# Shaping a nanobody against UDP-N-acetylglucosamine kinase

The target is a UDP-N-acetylglucosamine kinase from Victivallales: MTPRLRMLAGPNGSGKSTLAAQLSSDYAVNLYRFLNADLLFAEVEQSHRTACPFSIDNAELVQFVARSTYPREYKRPFESGEIYIDGEDYLHFSANGINSYSVAIVADFFKEQYLKHRISFSFETVFSHPAKIDVLRRAQAAGFKTYMYFVATENPVINVNRIKERVALGGHDVPEEKTRSRYLRCMEQVRYALPYLNRAYFFDNSTEQSIYLAEYESEVGFSLHSELLPSWFRRFVLGE

The starting binder is a 112-residue nanobody: EVQLVESGGGLVQAGGSLRLSCVASGISISKALLAWYRQPPGNERDWVATIYGDITSYADSVKGRFTVSRDNAKNTLYLQMNSLEPEDTATYYCWDVFLDIWGQGTLVTVSS

This is the structural model for those sequences.
Amino acid sequence: MTPRLRMLAGPNGSGKSTLAAQLSSDYAVNLYRFLNADLLFAEVEQSHRTACPFSIDNAELVQFVARSTYPREYKRPFESGEIYIDGEDYLHFSANGINSYSVAIVADFFKEQYLKHRISFSFETVFSHPAKIDVLRRAQAAGFKTYMYFVATENPVINVNRIKERVALGGHDVPEEKTRSRYLRCMEQVRYALPYLNRAYFFDNSTEQSIYLAEYESEVGFSLHSELLPSWFRRFVLGE
Amino acid sequence: EVQLVESGGGLVQAGGSLRLSCVASGISISKALLAWYRQPPGNERDWVATIYGDITSYADSVKGRFTVSRDNAKNTLYLQMNSLEPEDTATYYCWDVFLDIWGQGTLVTVSS
């Protein structure tokens, strides 16, 4: 079976999590093992552990962290044994070892395990760092079919306001400065991912209605599905 | 298993009308992202129309002449084709965009 990687991408506050829920519940798209760092953090805060996706030797976790370039302060809970995989295939965190950084490291470890074992998976990303393009490249080199569901808005002010509303309802916060800077980095990178995608789907969420703009298919190019294309799509995706 | 089955094609004189049907099984049509494509003889598939939620969109070549609609009770997508031209001659396909599932197609021939 050909493994699949589905990446839900776009600036903070563009509606990635809403689209992820709709893909699986409304559109019958298999997200496989959906990795969401916020959901993982909430699980770990409650239970202090998470189930491994399959049998993984703790030595692999130790080697992954040891070979990584993470700051040493974030590695310490792994080096001290405060975060470890037990004999019953659970990854444990000590109370002091639980934070956004240690959870992010575990999420990266699971992504690498899925790639290594050619297991289909999906994850959300802001897509503001070039390393995400490298994930796509490595996935294709490992024989994955790669998919991106890209969601954006015309203006980062829209994203900032939506995050404020989400926080008021108890949702995850992202500082305004990060939202604005990540918006631009994300938008500037998206077209450079296309060589490493089998398919990509593009959505505009500038208003309350999500609009399907286009798909991209490798060796075919774009197929347009909207009468009007937003400026961000023309500028950043089409390169006009 | 998800399946799409097109029907309603046939021979029609220029200026005439046809309604194509795409019956879906294994998914709810009210929630699907669906498109009509057509493949003229000897050519590549061309986009015709898309329905996503309540929003429809059309290729310039068919705008004003073709209409997409749903019947949720019958789990069927329709393509109403009016003012047909010989250039509309093609095999018409229904496509589920996210699942990448195509129907078998239905042939429309428009004679001059």

The site on the target spans a helix running through Gln22 to Tyr27, several strands, and loops around Ala28, Gln209 and His225. Residues are numbered sequentially along each chain, without an antibody numbering scheme. Every structure here is predicted, and every effect on binding is a computational judgment of that structure, with nothing measured.

Each variant is made from the best design so far, the incumbent, and compared with it. The first incumbent is the starting nanobody, which has no reliable modelled position on the target.

## Around the target's Tyr27 and Tyr212

What happens with phenylalanine in place of Ile55 in CDR2 and tyrosine in place of Leu99 in CDR3? The variant is predicted to bind more tightly and becomes the incumbent. Phe55 rests against the target's Ile211 and Tyr212, while Tyr99 lies against the target's Tyr27 and hydrogen-bonds to its backbone. The rings plausibly supply broad surfaces to dock with, though neither can be credited alone.

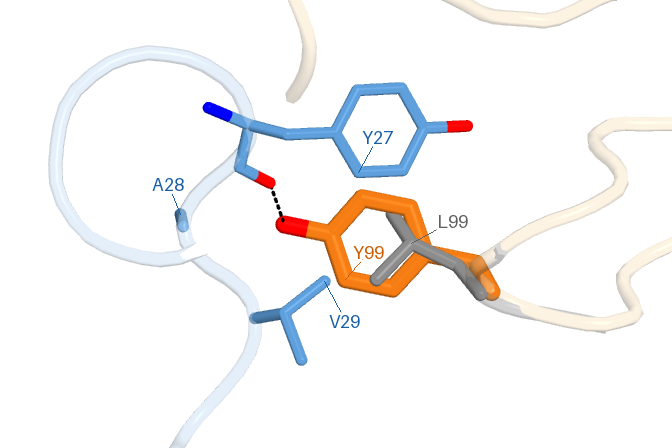
Tyrosine in place of Leu99 beside the target's Tyr27, Ala28 and Val29, with the old side chain gray, the new one orange and target residues blue. The close-ups each come from a single predicted structure, whose polar contacts are dashed; the text counts only contacts that most of the models share.

How about histidine in place of Lys31 in CDR1, with tryptophan in place of Tyr99? This is expected to be a much weaker binder, with no dependable pose. Lys31 forms a salt bridge with the target's Asp26, which a shorter, mostly neutral histidine would struggle to keep. Tryptophan also lacks the hydroxyl of Tyr99, so either replacement could be responsible.

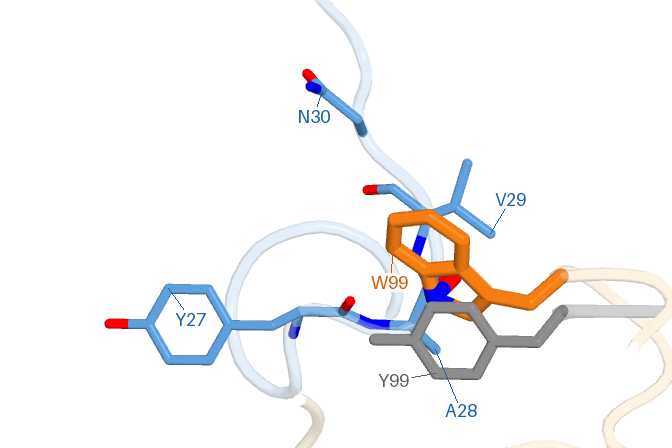
Tryptophan in place of Tyr99, with the target's Tyr27, Ala28, Val29 and Asn30.

What does leucine in place of Phe55 do alongside asparagine in place of Asp100 in CDR3? The pair is predicted to weaken binding greatly, and the placement becomes uncertain. Asp100 makes a salt bridge to the target's Arg199, and asparagine keeps its shape but not its charge. Leucine meanwhile removes the ring that lies on the target's Ile211 and Tyr212.

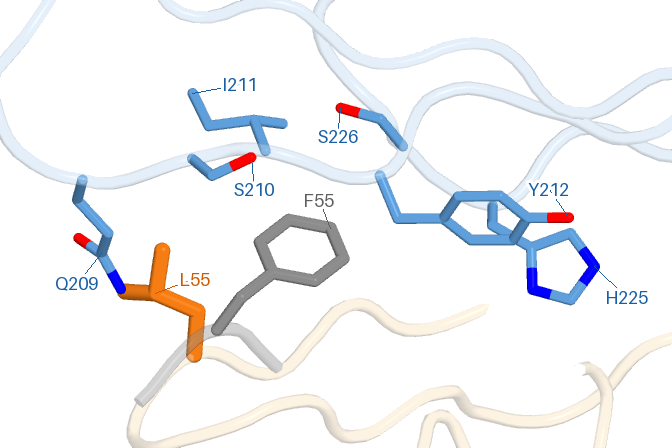
Leucine in place of Phe55, overlaid on the earlier pose near the target's Ile211 and Tyr212.

What follows from arginine in place of Leu33 in CDR1 and valine in place of Tyr52 in CDR2? The result is a large predicted loss, with no settled docking. In the incumbent, Leu33 touches the target's Tyr212, and Tyr52 meets the target's Phe203 and hydrogen-bonds to its Gln22. Arginine probably brings charge to a greasy patch, while valine has neither tyrosine's reach nor its hydroxyl.

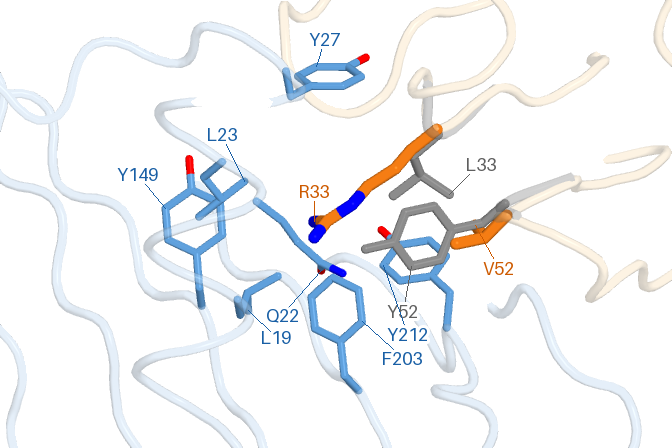
Arginine in place of Leu33 and valine in place of Tyr52, overlaid on the earlier pose near the target's Gln22, Phe203 and Tyr212.

## Charged positions and CDR2

How does arginine in place of Lys31 fare with glutamine in place of Asp100? The variant is predicted to bind far more weakly and cannot be placed reliably. Arginine retains the positive charge that faces the target's Asp26, but neutral glutamine cannot form a salt bridge with the target's Arg199. That makes position 100 the likelier culprit.

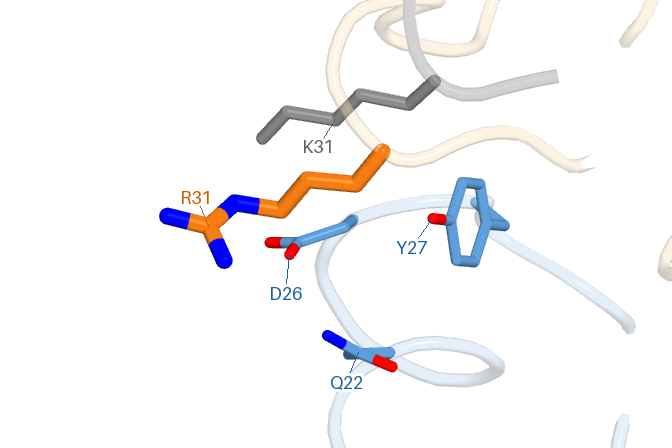
Arginine in place of Lys31, with the target's Gln22, Asp26 and Tyr27.

What about glycine in place of Asp54 in CDR2 and tyrosine in place of Asp100? Again the predicted loss is large and the pose unresolved. Asp54 hydrogen-bonds to the target's Gln209 through the backbone, a bond glycine could in principle keep, though it may loosen the loop. Tyrosine offers no negative charge to the target's Arg199.

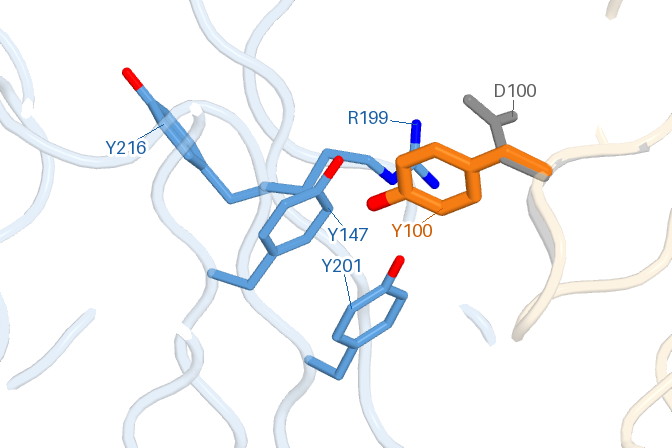
Tyrosine in place of Asp100, overlaid on the earlier pose near the target's Tyr147, Arg199 and Tyr201.

And if tyrosine in place of Asp100 comes with valine in place of Phe55? This too is expected to be a far weaker binder, lacking a convincing pose. Valine has less surface to offer the target's Ile211 and Tyr212. Still, the missing acid opposite the target's Arg199 recurs with different partners, which suggests that it matters.

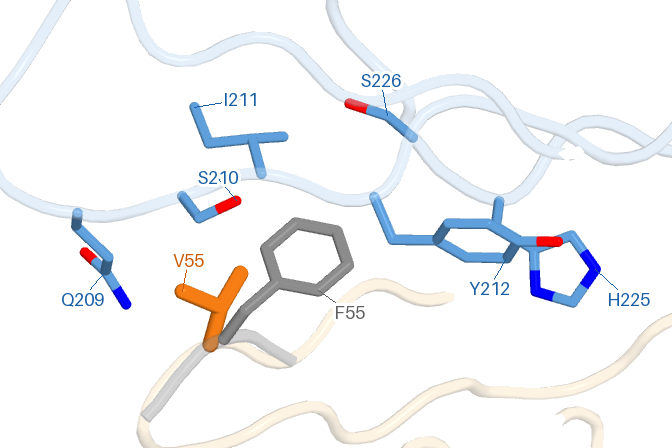
Valine in place of Phe55, overlaid on the earlier pose near the target's Gln209, Ile211 and Tyr212.

## The target's aromatic patch

What comes of phenylalanine in place of Leu33 and glutamine in place of Tyr52? They are predicted to weaken binding sharply, leaving no clear placement. Glutamine might still hydrogen-bond to the target's Gln22, but has no ring to set against its Phe203. Phenylalanine may also be too bulky where Leu33 meets the target's Tyr212.

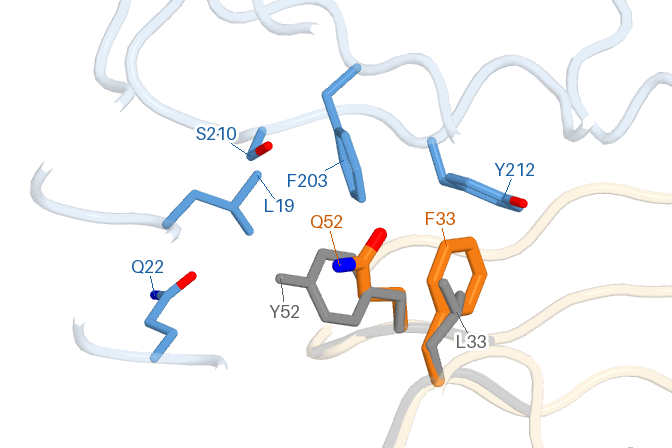
Glutamine in place of Tyr52 and phenylalanine in place of Leu33, overlaid on the earlier pose near the target's Gln22, Phe203 and Tyr212.

How does the nanobody respond to phenylalanine in place of Asp54 and leucine in place of Phe98 in CDR3? It is predicted to bind much more weakly, and its position is no longer well defined. Phe98 nestles among the target's Leu23, Tyr27, Tyr149 and Phe203, a space that short, branched leucine may fill poorly. Alternatively, a ring at 54 could disturb the loop beside the target's Gln209.

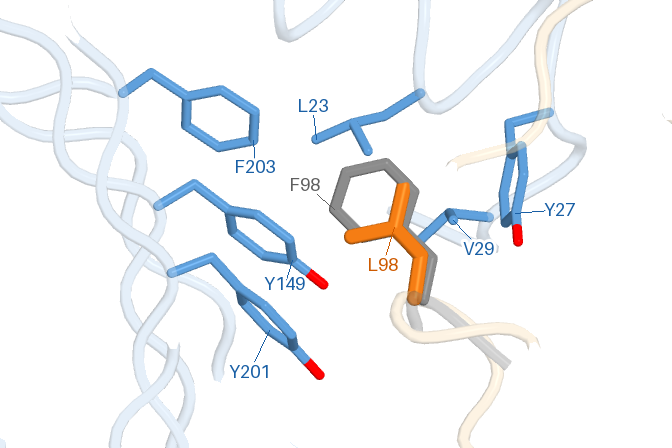
Leucine in place of Phe98, overlaid on the earlier pose near the target's Leu23, Tyr27, Tyr149 and Phe203.

What happens with isoleucine in place of Leu33 and methionine in place of Phe98? The variant is expected to be a stronger binder and takes over as incumbent. Ile33 keeps the target's Tyr212 and adds its Tyr27. Met98 gives up the target's Leu23, holds Tyr27, Tyr149 and Phe203, and reaches Tyr201 and Tyr212, perhaps because its flexible chain can bend between rings.

The neighbors shift as well. The binder's Tyr52 leaves the target's Gln22 and Phe203 for Tyr212, the binder's Tyr37 meets the target's His225, and the binder's Ala32 loses the target's Tyr27. The predicted gain belongs to the pair.

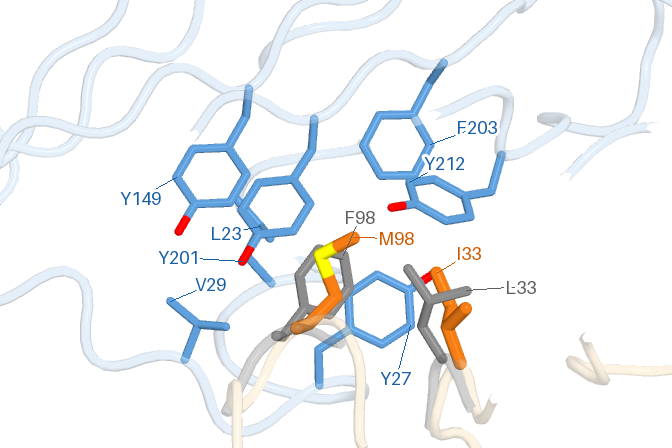
Methionine in place of Phe98 and isoleucine in place of Leu33, among the target's Tyr27, Tyr149, Tyr201, Phe203 and Tyr212.

What of valine in place of Ile33, with asparagine in place of Asp100? A large predicted loss follows, without a trustworthy pose. Valine is one carbon short of the side chain touching the target's Tyr27 and Tyr212, and asparagine again removes the charge facing its Arg199.

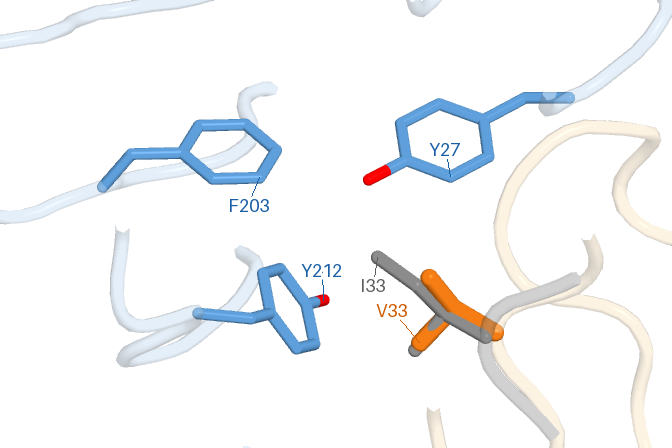
Valine in place of Ile33, overlaid on the earlier pose near the target's Tyr27, Phe203 and Tyr212.

## CDR3 and the neighboring CDR1

How do isoleucine in place of Val97 and leucine in place of Tyr99, both in CDR3, perform? They are predicted to strengthen binding, and both are carried forward. Ile97 loses valine's backbone hydrogen bond to the target's Tyr201, but still presses on Tyr201 and Tyr212 and extends to His225. Tyr99 by now touches only the target's Ala28, whereas leucine, the starting residue, covers both Ala28 and Val29. Wider nonpolar contact may outweigh the lost bond.

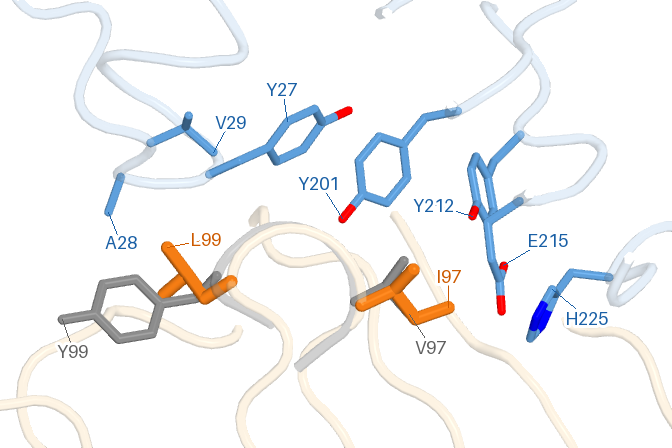
Isoleucine in place of Val97 and leucine in place of Tyr99, with the target's Ala28, Val29, Tyr201, Tyr212 and His225.

What about leucine in place of Ile33 and arginine in place of Asp100? The variant is predicted to bind far more weakly and has no secure placement. Ile33 now touches the target's Tyr27, Phe203 and Tyr212, and leucine may fit them less well. However, earlier designs dock with Leu33, so suspicion falls mainly on setting a positive charge opposite the target's Arg199.

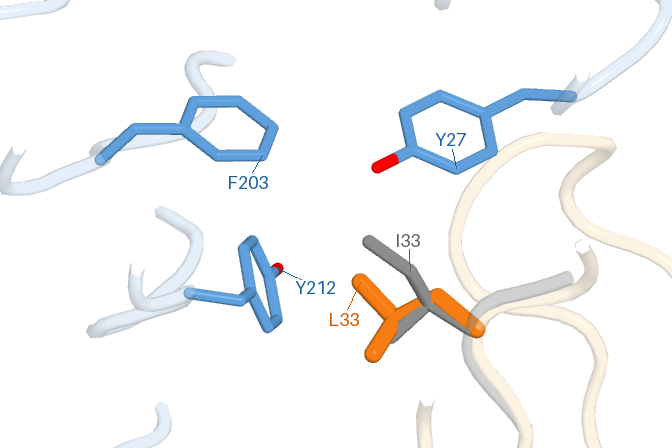
Leucine in place of Ile33, overlaid on the earlier pose near the target's Tyr27, Phe203 and Tyr212.

What results from arginine in place of Lys31 and glutamate in place of Asp100? Predicted binding is essentially unchanged, and the incumbent stays. Arg31 keeps the salt bridge to the target's Asp26. Glu100 keeps the one to the target's Arg199 and adds a hydrogen bond to its Tyr147, while the binder's Trp95 loses the target's Glu215. Set beside the earlier pairing of Arg31 with Gln100, on a different incumbent, this suggests that charge at 100 matters more than length.

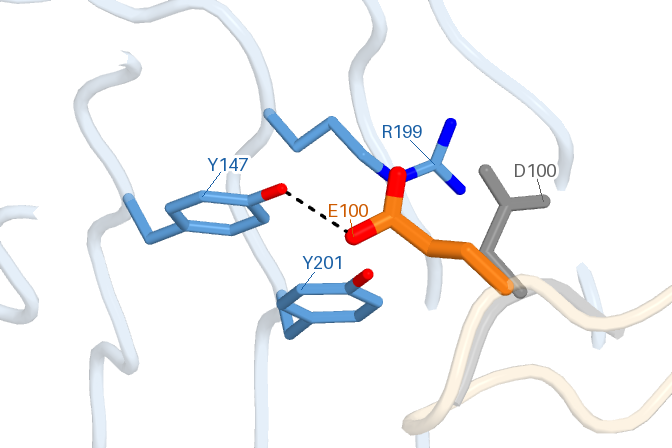
Glutamate in place of Asp100, with the target's Tyr147, Arg199 and Tyr201.

## The target's loops at Ser210 and His225

How does tryptophan in place of Phe55 fare with isoleucine in place of Leu99? It is expected to be a much weaker binder. Phe55 at this stage lies on the target's Gln209, whereas tryptophan sits against its His225 and Ser226. Ile99 retains the target's Ala28 and Val29.

Elsewhere, the binder's Asp100 loses its salt bridge to the target's Arg199, and the binder's Ile97 loses the target's His225. The binder's Tyr52 trades a hydrogen bond to the target's Tyr212 backbone for one to Tyr27. The bulky ring may push the interface out of register, although Ile99 could contribute.

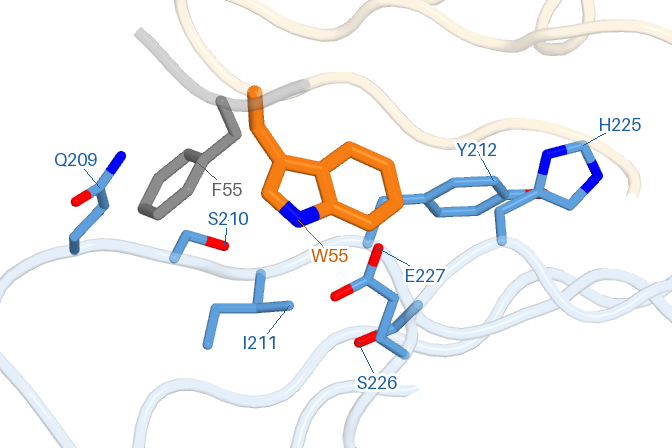
Tryptophan in place of Phe55, with the target's Gln209, Tyr212, His225 and Ser226.

What happens with leucine in place of Ala35 in CDR1 and asparagine in place of Phe55? The variant is predicted to bind much more tightly and becomes the incumbent. Ala35 only grazes the target's His225, while leucine sits firmly against it. Asn55 exchanges the ring's contact with the target's Gln209 for a hydrogen bond to the backbone of Ser210.

The binder's Trp47 and Thr50 give up their earlier hydrogen bonds to the target's His225. Thr50 bonds to that residue's backbone instead, Trp47 gains the target's Ser226, and the binder's Tyr52 bonds to the target's Tyr27. Filling a gap and satisfying a backbone group are both plausible benefits, but their shares cannot be separated.

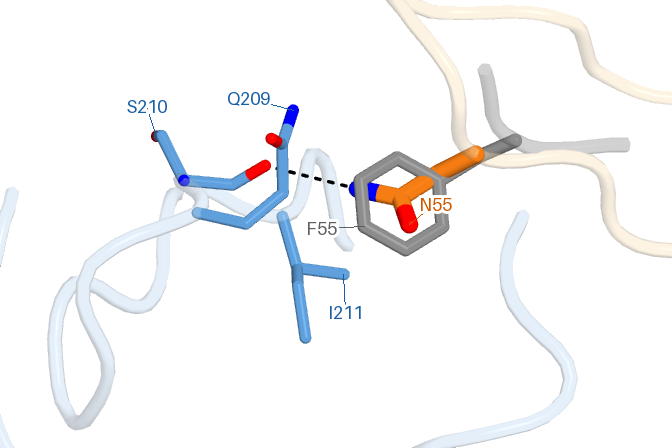
Asparagine in place of Phe55, with the target's Gln209, Ser210 and Ile211.

## What this target wants from a binder

That variant is the best overall, with a confidently modelled interface and far tighter predicted binding than the start. It differs from the start by Ile33, Leu35, Asn55, Ile97 and Met98.

Its sequence is: EVQLVESGGGLVQAGGSLRLSCVASGISISKAILLWYRQPPGNERDWVATIYGDNTSYADSVKGRFTVSRDNAKNTLYLQMNSLEPEDTATYYCWDIMLDIWGQGTLVTVSS

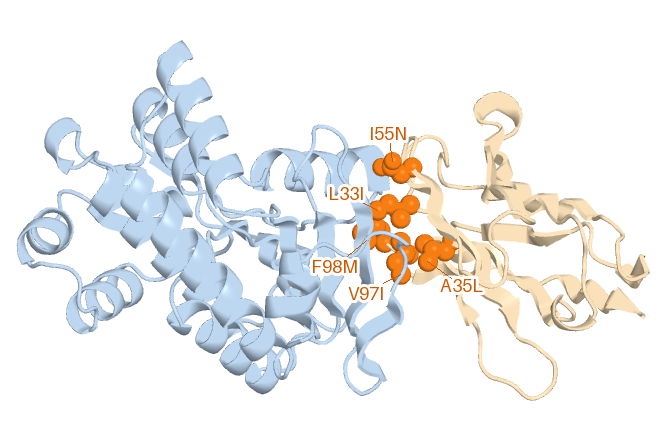
The final complex, with the target pale blue, the binder pale orange and side chains that differ from the start as orange spheres.

The predictions favor a nonpolar center in which the binder's Ile33, Ile97 and Met98, together with its Tyr52, cover the target's Tyr27, Tyr149, Tyr201, Phe203 and Tyr212. Around the target's His225 they favor leucine at 35, alongside the binder's Tyr37, Trp47, Thr50 and Trp95. At 55, small, polar asparagine suits the backbone of the target's Ser210, and leucine serves at 99.

At the edges, they favor aspartate or glutamate at 100 for the target's Arg199, and lysine or arginine at 31 for its Asp26, although the final model shows Lys31 only resting against it. The binder's Ser57, Tyr58 and Lys63 hold the target's Glu227.

The clearest thing to avoid is a neutral or positive residue at 100, since every such variant is a large predicted loss. The predictions also disfavor variants that remove Tyr52, put charge or a ring at 33, replace Asp54, or bring tryptophan to 55 or 99, though each of these comes paired with another replacement and remains a tentative warning.